The target is a SAV-6107-like HEPN domain-containing protein from Tessaracoccus. Its site is a helical surface where aromatic side chains lie beside acidic residues and arginines.

Target sequence: MATTDPTPRPADRYVHAHRQAEQVALKVISASPRRFRGRHDVWELLGLVAPELGEWASFFGYLSTRVEVAAAGEHAIISAREADDLARDLERFCVDAARRVRRVGERGAS

Starting nanobody: DVQLQESGGGLVQAGGSLRLSCAASGSIRSFDFMGWWRQAPGKEREFVARIFDDGSTLLADSVKGRFTISIDSAENTLALQMNRLKPEDTAVYYCFAYRDGFYWGQGTQVTVSS

Modelled complex:
Amino acid sequence: MATTDPTPRPADRYVHAHRQAEQVALKVISASPRRFRGRHDVWELLGLVAPELGEWASFFGYLSTRVEVAAAGEHAIISAREADDLARDLERFCVDAARRVRRVGERGAS
Amino acid sequence: DVQLQESGGGLVQAGGSLRLSCAASGSIRSFDFMGWWRQAPGKEREFVARIFDDGSTLLADSVKGRFTISIDSAENTLALQMNRLKPEDTAVYYCFAYRDGFYWGQGTQVTVSS
Repeated sequence: MATTDPTPRPADRYVHAHRQAEQVALKVISASPRRFRGRHDVWELLGLVAPELGEWASFFGYLSTRVEVAAAGEHAIISAREADDLARDLERFCVDAARRVRRVGERGAS
Repeated sequence: DVQLQESGGGLVQAGGSLRLSCAASGSIRSFDFMGWWRQAPGKEREFVARIFDDGSTLLADSVKGRFTISIDSAENTLALQMNRLKPEDTAVYYCFAYRDGFYWGQGTQVTVSS
């Protein structure tokens, strides 16, 4: 099991927040009855199944390249402020995603 | 209900400048953050810039150094100053704001001719 660094770098916090957002997106996609053929990235799929989350999908998708660079070792490109901001973005996204899943569950109760 | 209205779009030559504005129906300070997206014909939406309620900003790498995002609390508007415009900046620009979900405007067209 990977443990947190005693003094986690902003880049590590940033990458972790983005990965958590990916997991939330996958849960939203999995809850949807829609299916798509072919290869799609998670953010493209999120926007297709849940258009009301489309801004989040575009935003997290936009960040993917920056996340990859940080994860590959370019830690200095991510400031502490950026890491804090993304952690708050994740919280907001989780609230919005939970609202979407709740709404789908209500519709399916028919 | 929050309404956002963009203005300031138009036709401009490459190298020129343009200033977009976004007016909000309620207090602009009530949002966690506001910003701009753009979408060129046949392309996916692209993040441009956002500004948080504490004044900190994030700009896309493609516009960093050329665009500036700001809030005018007295005018209750969000602005995007676009300098050294390039043909690839041609798009419909959408204002957005976040408060327990996103609100967005109808968009304003920016066309940069070569």

Initially, the binder's framework meets target Glu55, Ser58, Phe59 and Tyr62. Its CDR1 and CDR3 loops touch target Trp56 and Arg92, while CDR2 reaches target Arg81, Asp85 and Asp89. Numbering is sequential along each chain, and residues belong to the binder unless marked as the target's. All structures and outcomes here come from computer prediction, not from measurement.

## Round 1

What does Phe52His + Asp54Ser in CDR2 do to the starting design?

Result: It ranks far higher and becomes the current lead. His52 still touches target Asp85 and adds a hydrogen bond to target Asp89. Ser54 trades a salt bridge with target Arg81 for packing and a backbone hydrogen bond, and also bonds to target Asp85. Neutral hydrogen-bond donors probably suit this acidic patch.

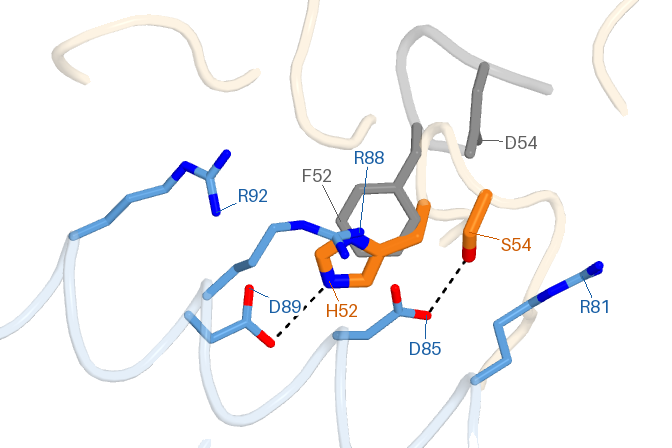
Phe52His + Asp54Ser near target Arg81, Asp85 and Asp89, with old side chains gray, new ones orange and target residues blue. Dashes in these pictures mark polar contacts in a single prediction; the description keeps to bonds found in a majority of the models.

## Round 2

How does Arg50His fare in CDR2?

Result: The modelled interaction gets weaker. Histidine still rests against target Phe59 but, being shorter and mostly neutral, loses the salt bridge to target Asp89.

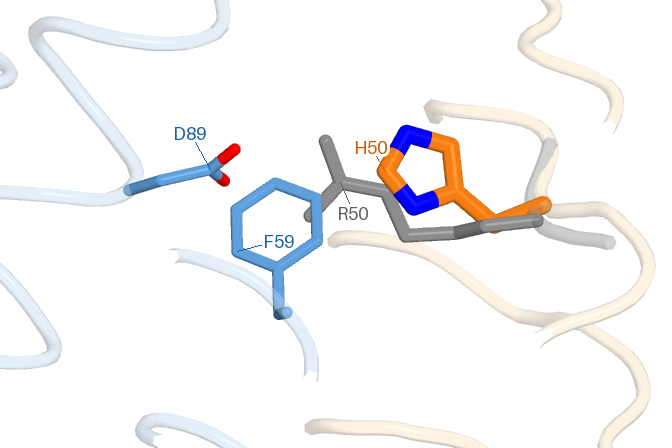
Arg50His beside target Phe59 and Asp89.

## Round 3

What about a larger ring, Arg50Trp?

Result: This ranks lower than the current lead. Contact with target Phe59 survives and His52 now packs against target Asp89, but packing apparently cannot replace the salt bridge.

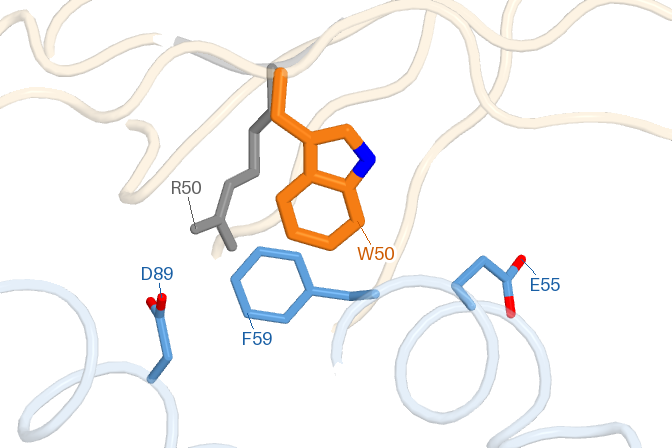
Arg50Trp with target Glu55, Phe59 and Asp89.

## Round 4

What follows from Asp32Val + Leu58Ile, in CDR1 and CDR2?

Result: The design ranks far lower. Val32 touches target Arg92 without the former salt bridge, and position 58 shifts from target Leu63 to target Phe59. Either replacement could be responsible.

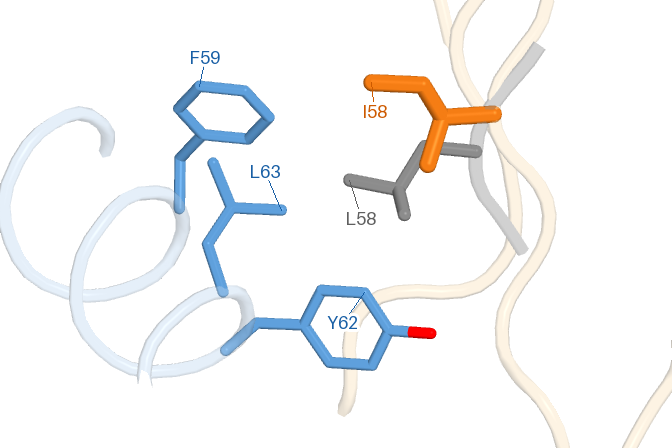
Leu58Ile among target Phe59, Tyr62 and Leu63.

## Round 5

What does adding a hydroxyl in CDR3, Phe102Tyr, do?

Result: It weakens the modelled interaction. The ring keeps target Glu55 and Trp56 but loses target Phe59, perhaps because a polar tip fits poorly there.

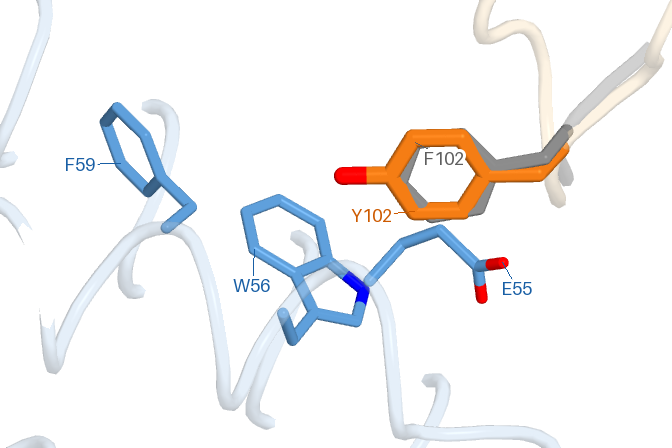
Phe102Tyr beside target Glu55, Trp56 and Phe59.

## Round 6

How does Phe33Leu + Phe102Lys, in CDR1 and CDR3, compare?

Result: It ranks far lower. Both phenylalanines lay against target Trp56 and Phe59. Without them the binder cannot be placed reliably, so lost aromatic packing is only a plausible explanation.

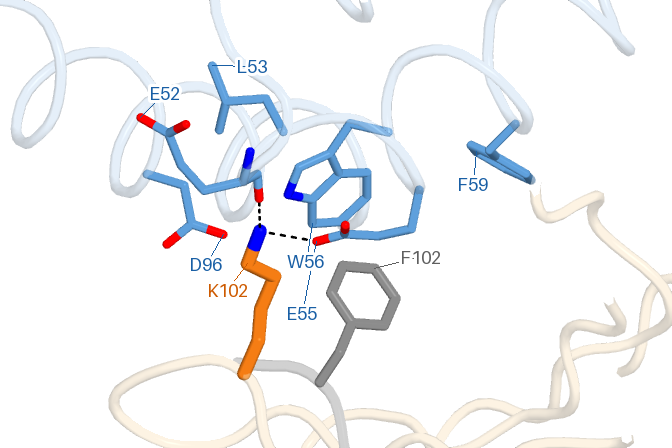
Phe102Lys with target residues including Glu55, Trp56 and Phe59.

## Round 7

What happens with Ser56Arg in CDR2?

Result: The modelled interaction gets much weaker. Arginine still touches target Arg81 but drops serine's hydrogen bond to target Asp85. His52 and Ser54 also lose their bonds to the target's aspartates, suggesting that bulk unsettles the loop.

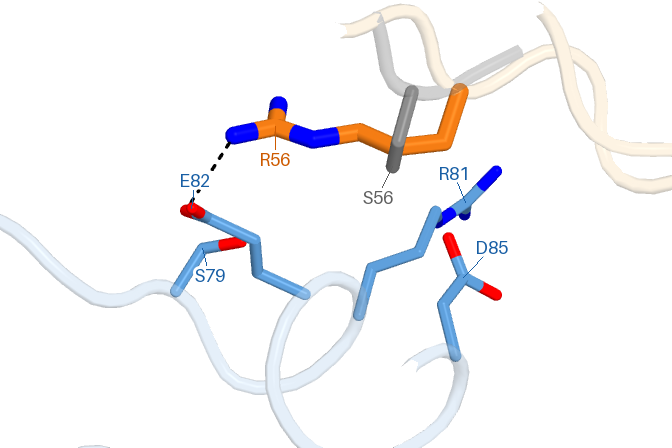
Ser56Arg near target Arg81, Glu82 and Asp85.

## Round 8

And a small side chain there, Ser56Ala?

Result: The design ranks lower. Alanine keeps contact with target Arg81 but has no hydroxyl to offer target Asp85, so that hydrogen bond seems useful in itself.

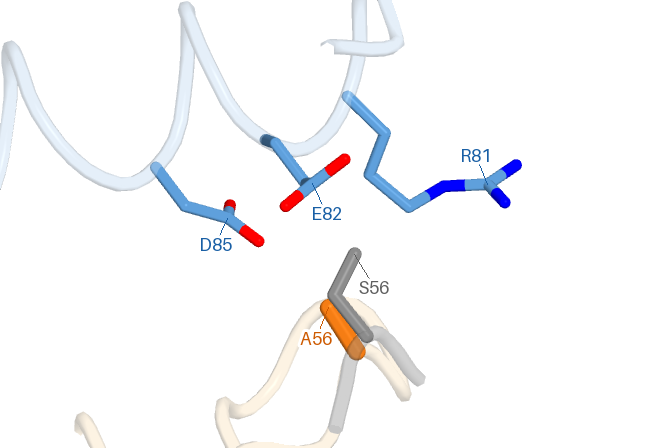
Ser56Ala near target Arg81, Glu82 and Asp85.

## Round 9

Where does Leu59Arg in CDR2 rank?

Result: Higher, and it joins the current lead. Leucine only grazed target Tyr62, and arginine finds no consistent partner. Hydrogen bonds from Asp61 to target Tyr62 and from Trp104 to target Glu55 disappear, so the contacts do not explain the gain.

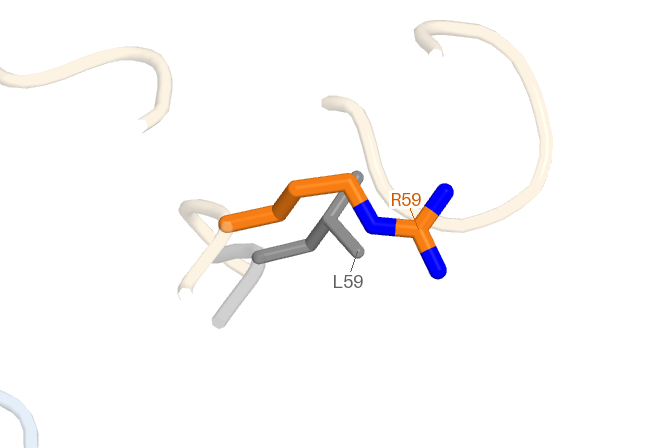
Leu59Arg, with no target residue near enough to draw.

## Round 10

What is the effect of Tyr98Asn in CDR3?

Result: The design ranks far lower. Tyrosine lay against target Trp56, Arg92 and Asp96, hydrogen-bonding to the last. Asparagine is probably too short to span them, though its predicted placement is too uncertain to tell.

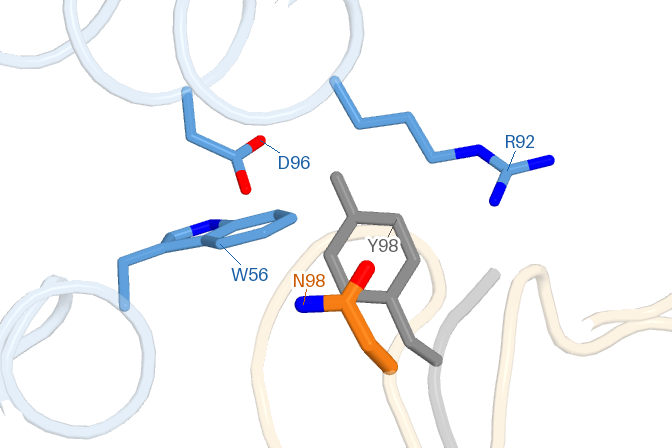
Tyr98Asn with target Trp56, Arg92 and Asp96.

## Round 11

How does CDR2 respond to Ser54Asn?

Result: The modelled interaction becomes much weaker. Asparagine keeps the hydrogen bond to target Asp85 and meets target Arg81 through a backbone bond instead of packing. However, His52 loses its bond to target Asp89 and Trp37 its contact with target Glu55, possibly because the larger residue shifts the binder.

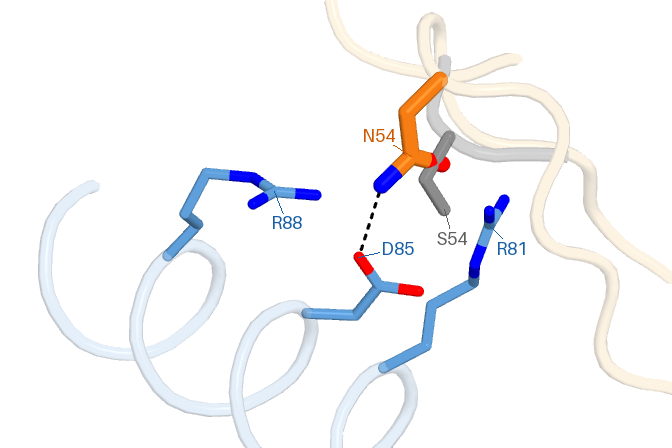
Ser54Asn beside target Arg81, Asp85 and Arg88.

## Round 12

What if Ser54Asp restores the starting residue?

Result: It ranks lower. The salt bridge to target Arg81 returns, but the hydrogen bond to target Asp85 goes, as does His52's to target Asp89. A negative charge may sit poorly near these acids. This reversal suggests that serine contributed in round 1.

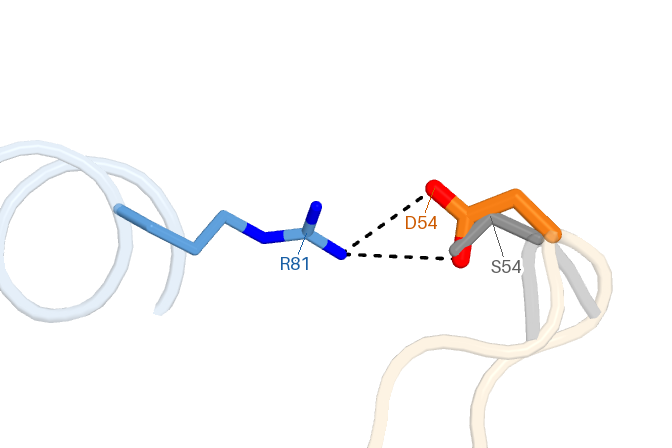
Ser54Asp beside target Arg81, with the old binder laid onto the new pose.

## Round 13

How does a flexible, uncharged replacement, Arg50Met, perform?

Result: The modelled interaction weakens. Methionine touches target Phe59, while Phe33 and Phe47 lose it. Like histidine and tryptophan, it forfeits the salt bridge to target Asp89, the likely shared cause.

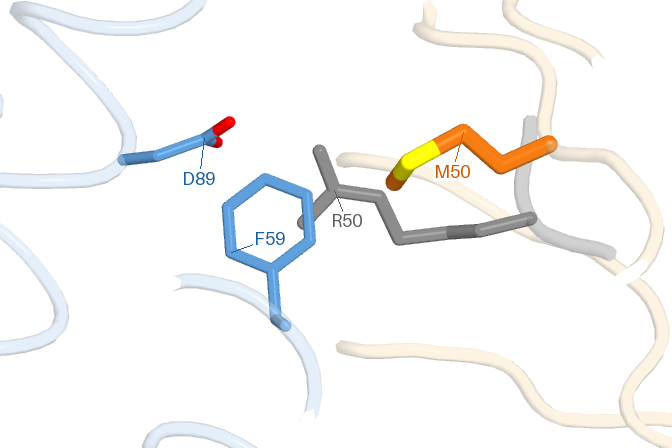
Arg50Met with target Phe59 and Asp89.

## Round 14

What does Phe33Val do in CDR1?

Result: It ranks far lower. Valine gives up target Trp56 and Phe59 and merely brushes target Asp89. Phe47 and Phe96 also lose target Phe59, so the ring at 33 appears to support a wider aromatic cluster.

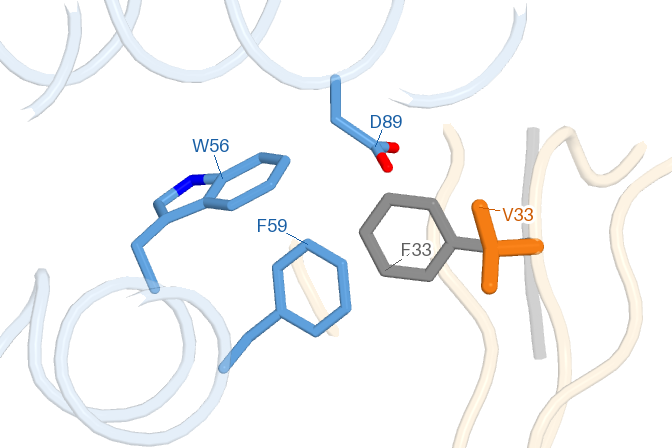
Phe33Val among target Trp56, Phe59 and Asp89.

## Round 15

What about Asp32Leu next door?

Result: The modelled interaction gets stronger, and the current lead takes on Leu32. Packing against target Arg88 replaces the contact and salt bridge with target Arg92, while Tyr98 stops packing against target Asp96. Leucine may suit the arginine's hydrocarbon stem. Losing this salt bridge therefore seems insufficient to explain round 4.

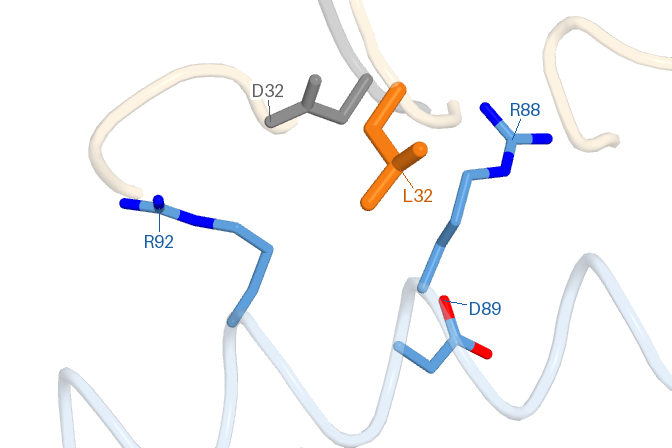
Asp32Leu near target Arg88, Asp89 and Arg92.

## Round 16

How does Ser56Thr + Phe96Val, in CDR2 and CDR3, fare?

Result: The pair ranks lower. Threonine preserves the hydrogen bond to target Asp85, whereas position 96 loses target Phe59, as do Phe33 and Trp37. That hints at the missing ring, but neither replacement is tested alone.

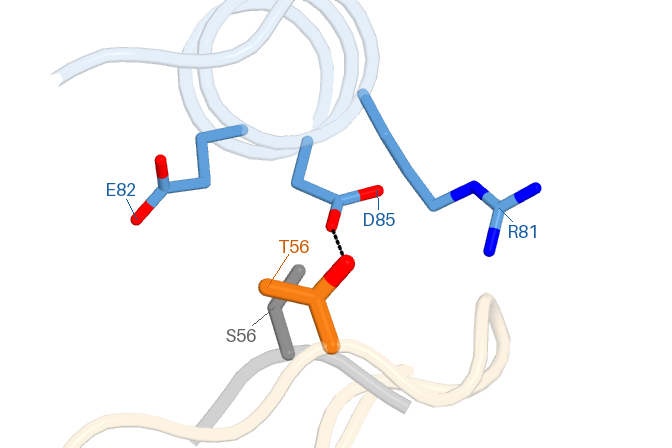
Ser56Thr beside target Arg81, Glu82 and Asp85.

## Round 17

What comes of Tyr98Leu + Phe102Leu in CDR3?

Result: The design ranks far lower, with no dependable predicted arrangement. The two rings covered target Glu55, Trp56, Phe59 and Arg92. Leucines lack their flat faces and the hydroxyl that bonded to target Asp96, so hydrophobicity alone seems inadequate.

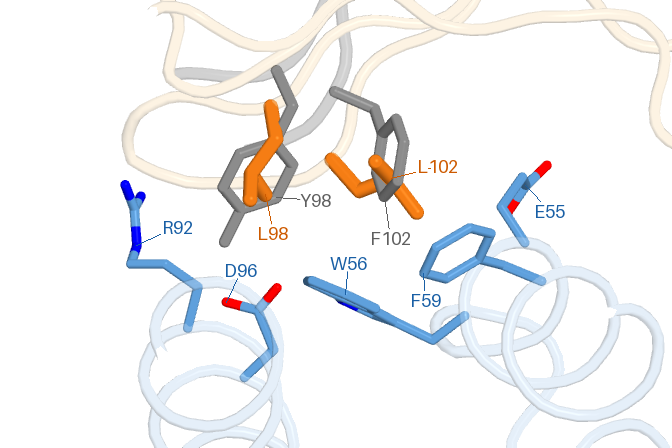
Tyr98Leu + Phe102Leu with target Glu55, Trp56, Phe59, Arg92 and Asp96.

## Round 18

What if Ser56Tyr puts the hydroxyl on a ring?

Result: The modelled interaction is much weaker. Tyrosine touches target Arg81 and Glu82 and hydrogen-bonds to the latter instead of target Asp85. Phe33, Trp37 and Phe47 all lose target Phe59. As with arginine, bulk here appears to disturb other contacts.

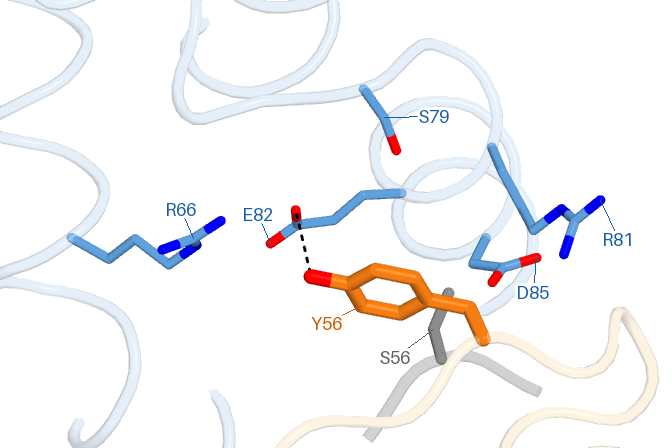
Ser56Tyr with target residues including Arg81, Glu82 and Asp85.

## Round 19

How does Leu32Ile + Phe33Tyr in CDR1 compare?

Result: It ranks far lower. Leu32 met target Arg88, and Phe33 met target Trp56 and Phe59, but the new complex is too uncertain to read. Altered branching, the added hydroxyl or both could be the cause.

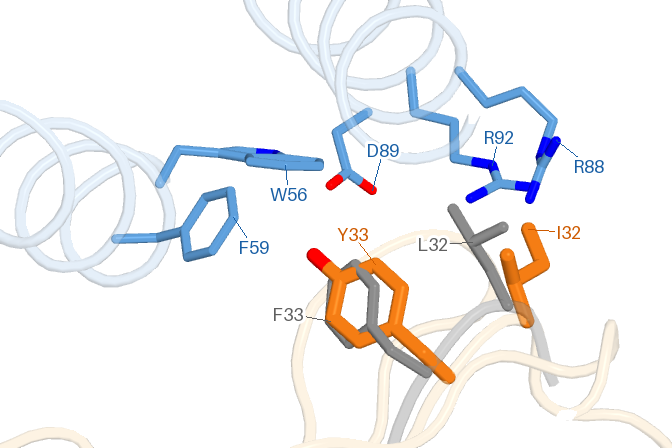
Leu32Ile + Phe33Tyr near target Trp56, Phe59, Arg88, Asp89 and Arg92.

## What the predictions favor

The best design is the lead from round 15, Asp32Leu + Phe52His + Asp54Ser + Leu59Arg. It ranks far higher than the start, and its interface is confidently predicted.

Final sequence: DVQLQESGGGLVQAGGSLRLSCAASGSIRSFLFMGWWRQAPGKEREFVARIHDSGSTLRADSVKGRFTISIDSAENTLALQMNRLKPEDTAVYYCFAYRDGFYWGQGTQVTVSS

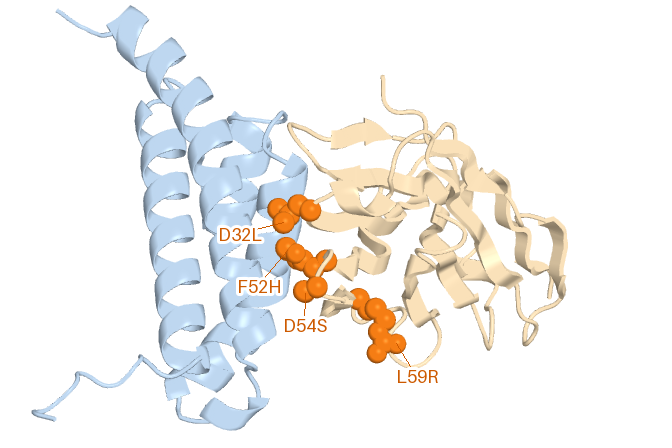
The final complex, with the target pale blue, the binder pale orange and side chains that differ from the start as orange spheres.

The predictions favor aromatic rings around target Trp56 and Phe59. Single replacements support Phe33, Phe102 and Tyr98, which also hydrogen-bonds to target Asp96, while the case for Phe96 rests on a paired change. Framework residues Trp37, Arg45, Phe47 and Trp104 extend this surface around target Glu55 and Phe59, but remain untested.

Facing target Asp85 and Asp89, the preferred set is Arg50 for a salt bridge, His52 for a hydrogen bond, and small hydroxyl side chains at 54 and 56. Leucine outranks aspartate at 32, beside target Arg88, and arginine outranks leucine at 59 for unclear reasons.

The predictions disfavor shrinking the central rings, adding a hydroxyl at 102, removing the charge at 50, putting aspartate or asparagine at 54, and adding bulk at 56. A new contact is best judged together with the neighbouring contacts it may cost.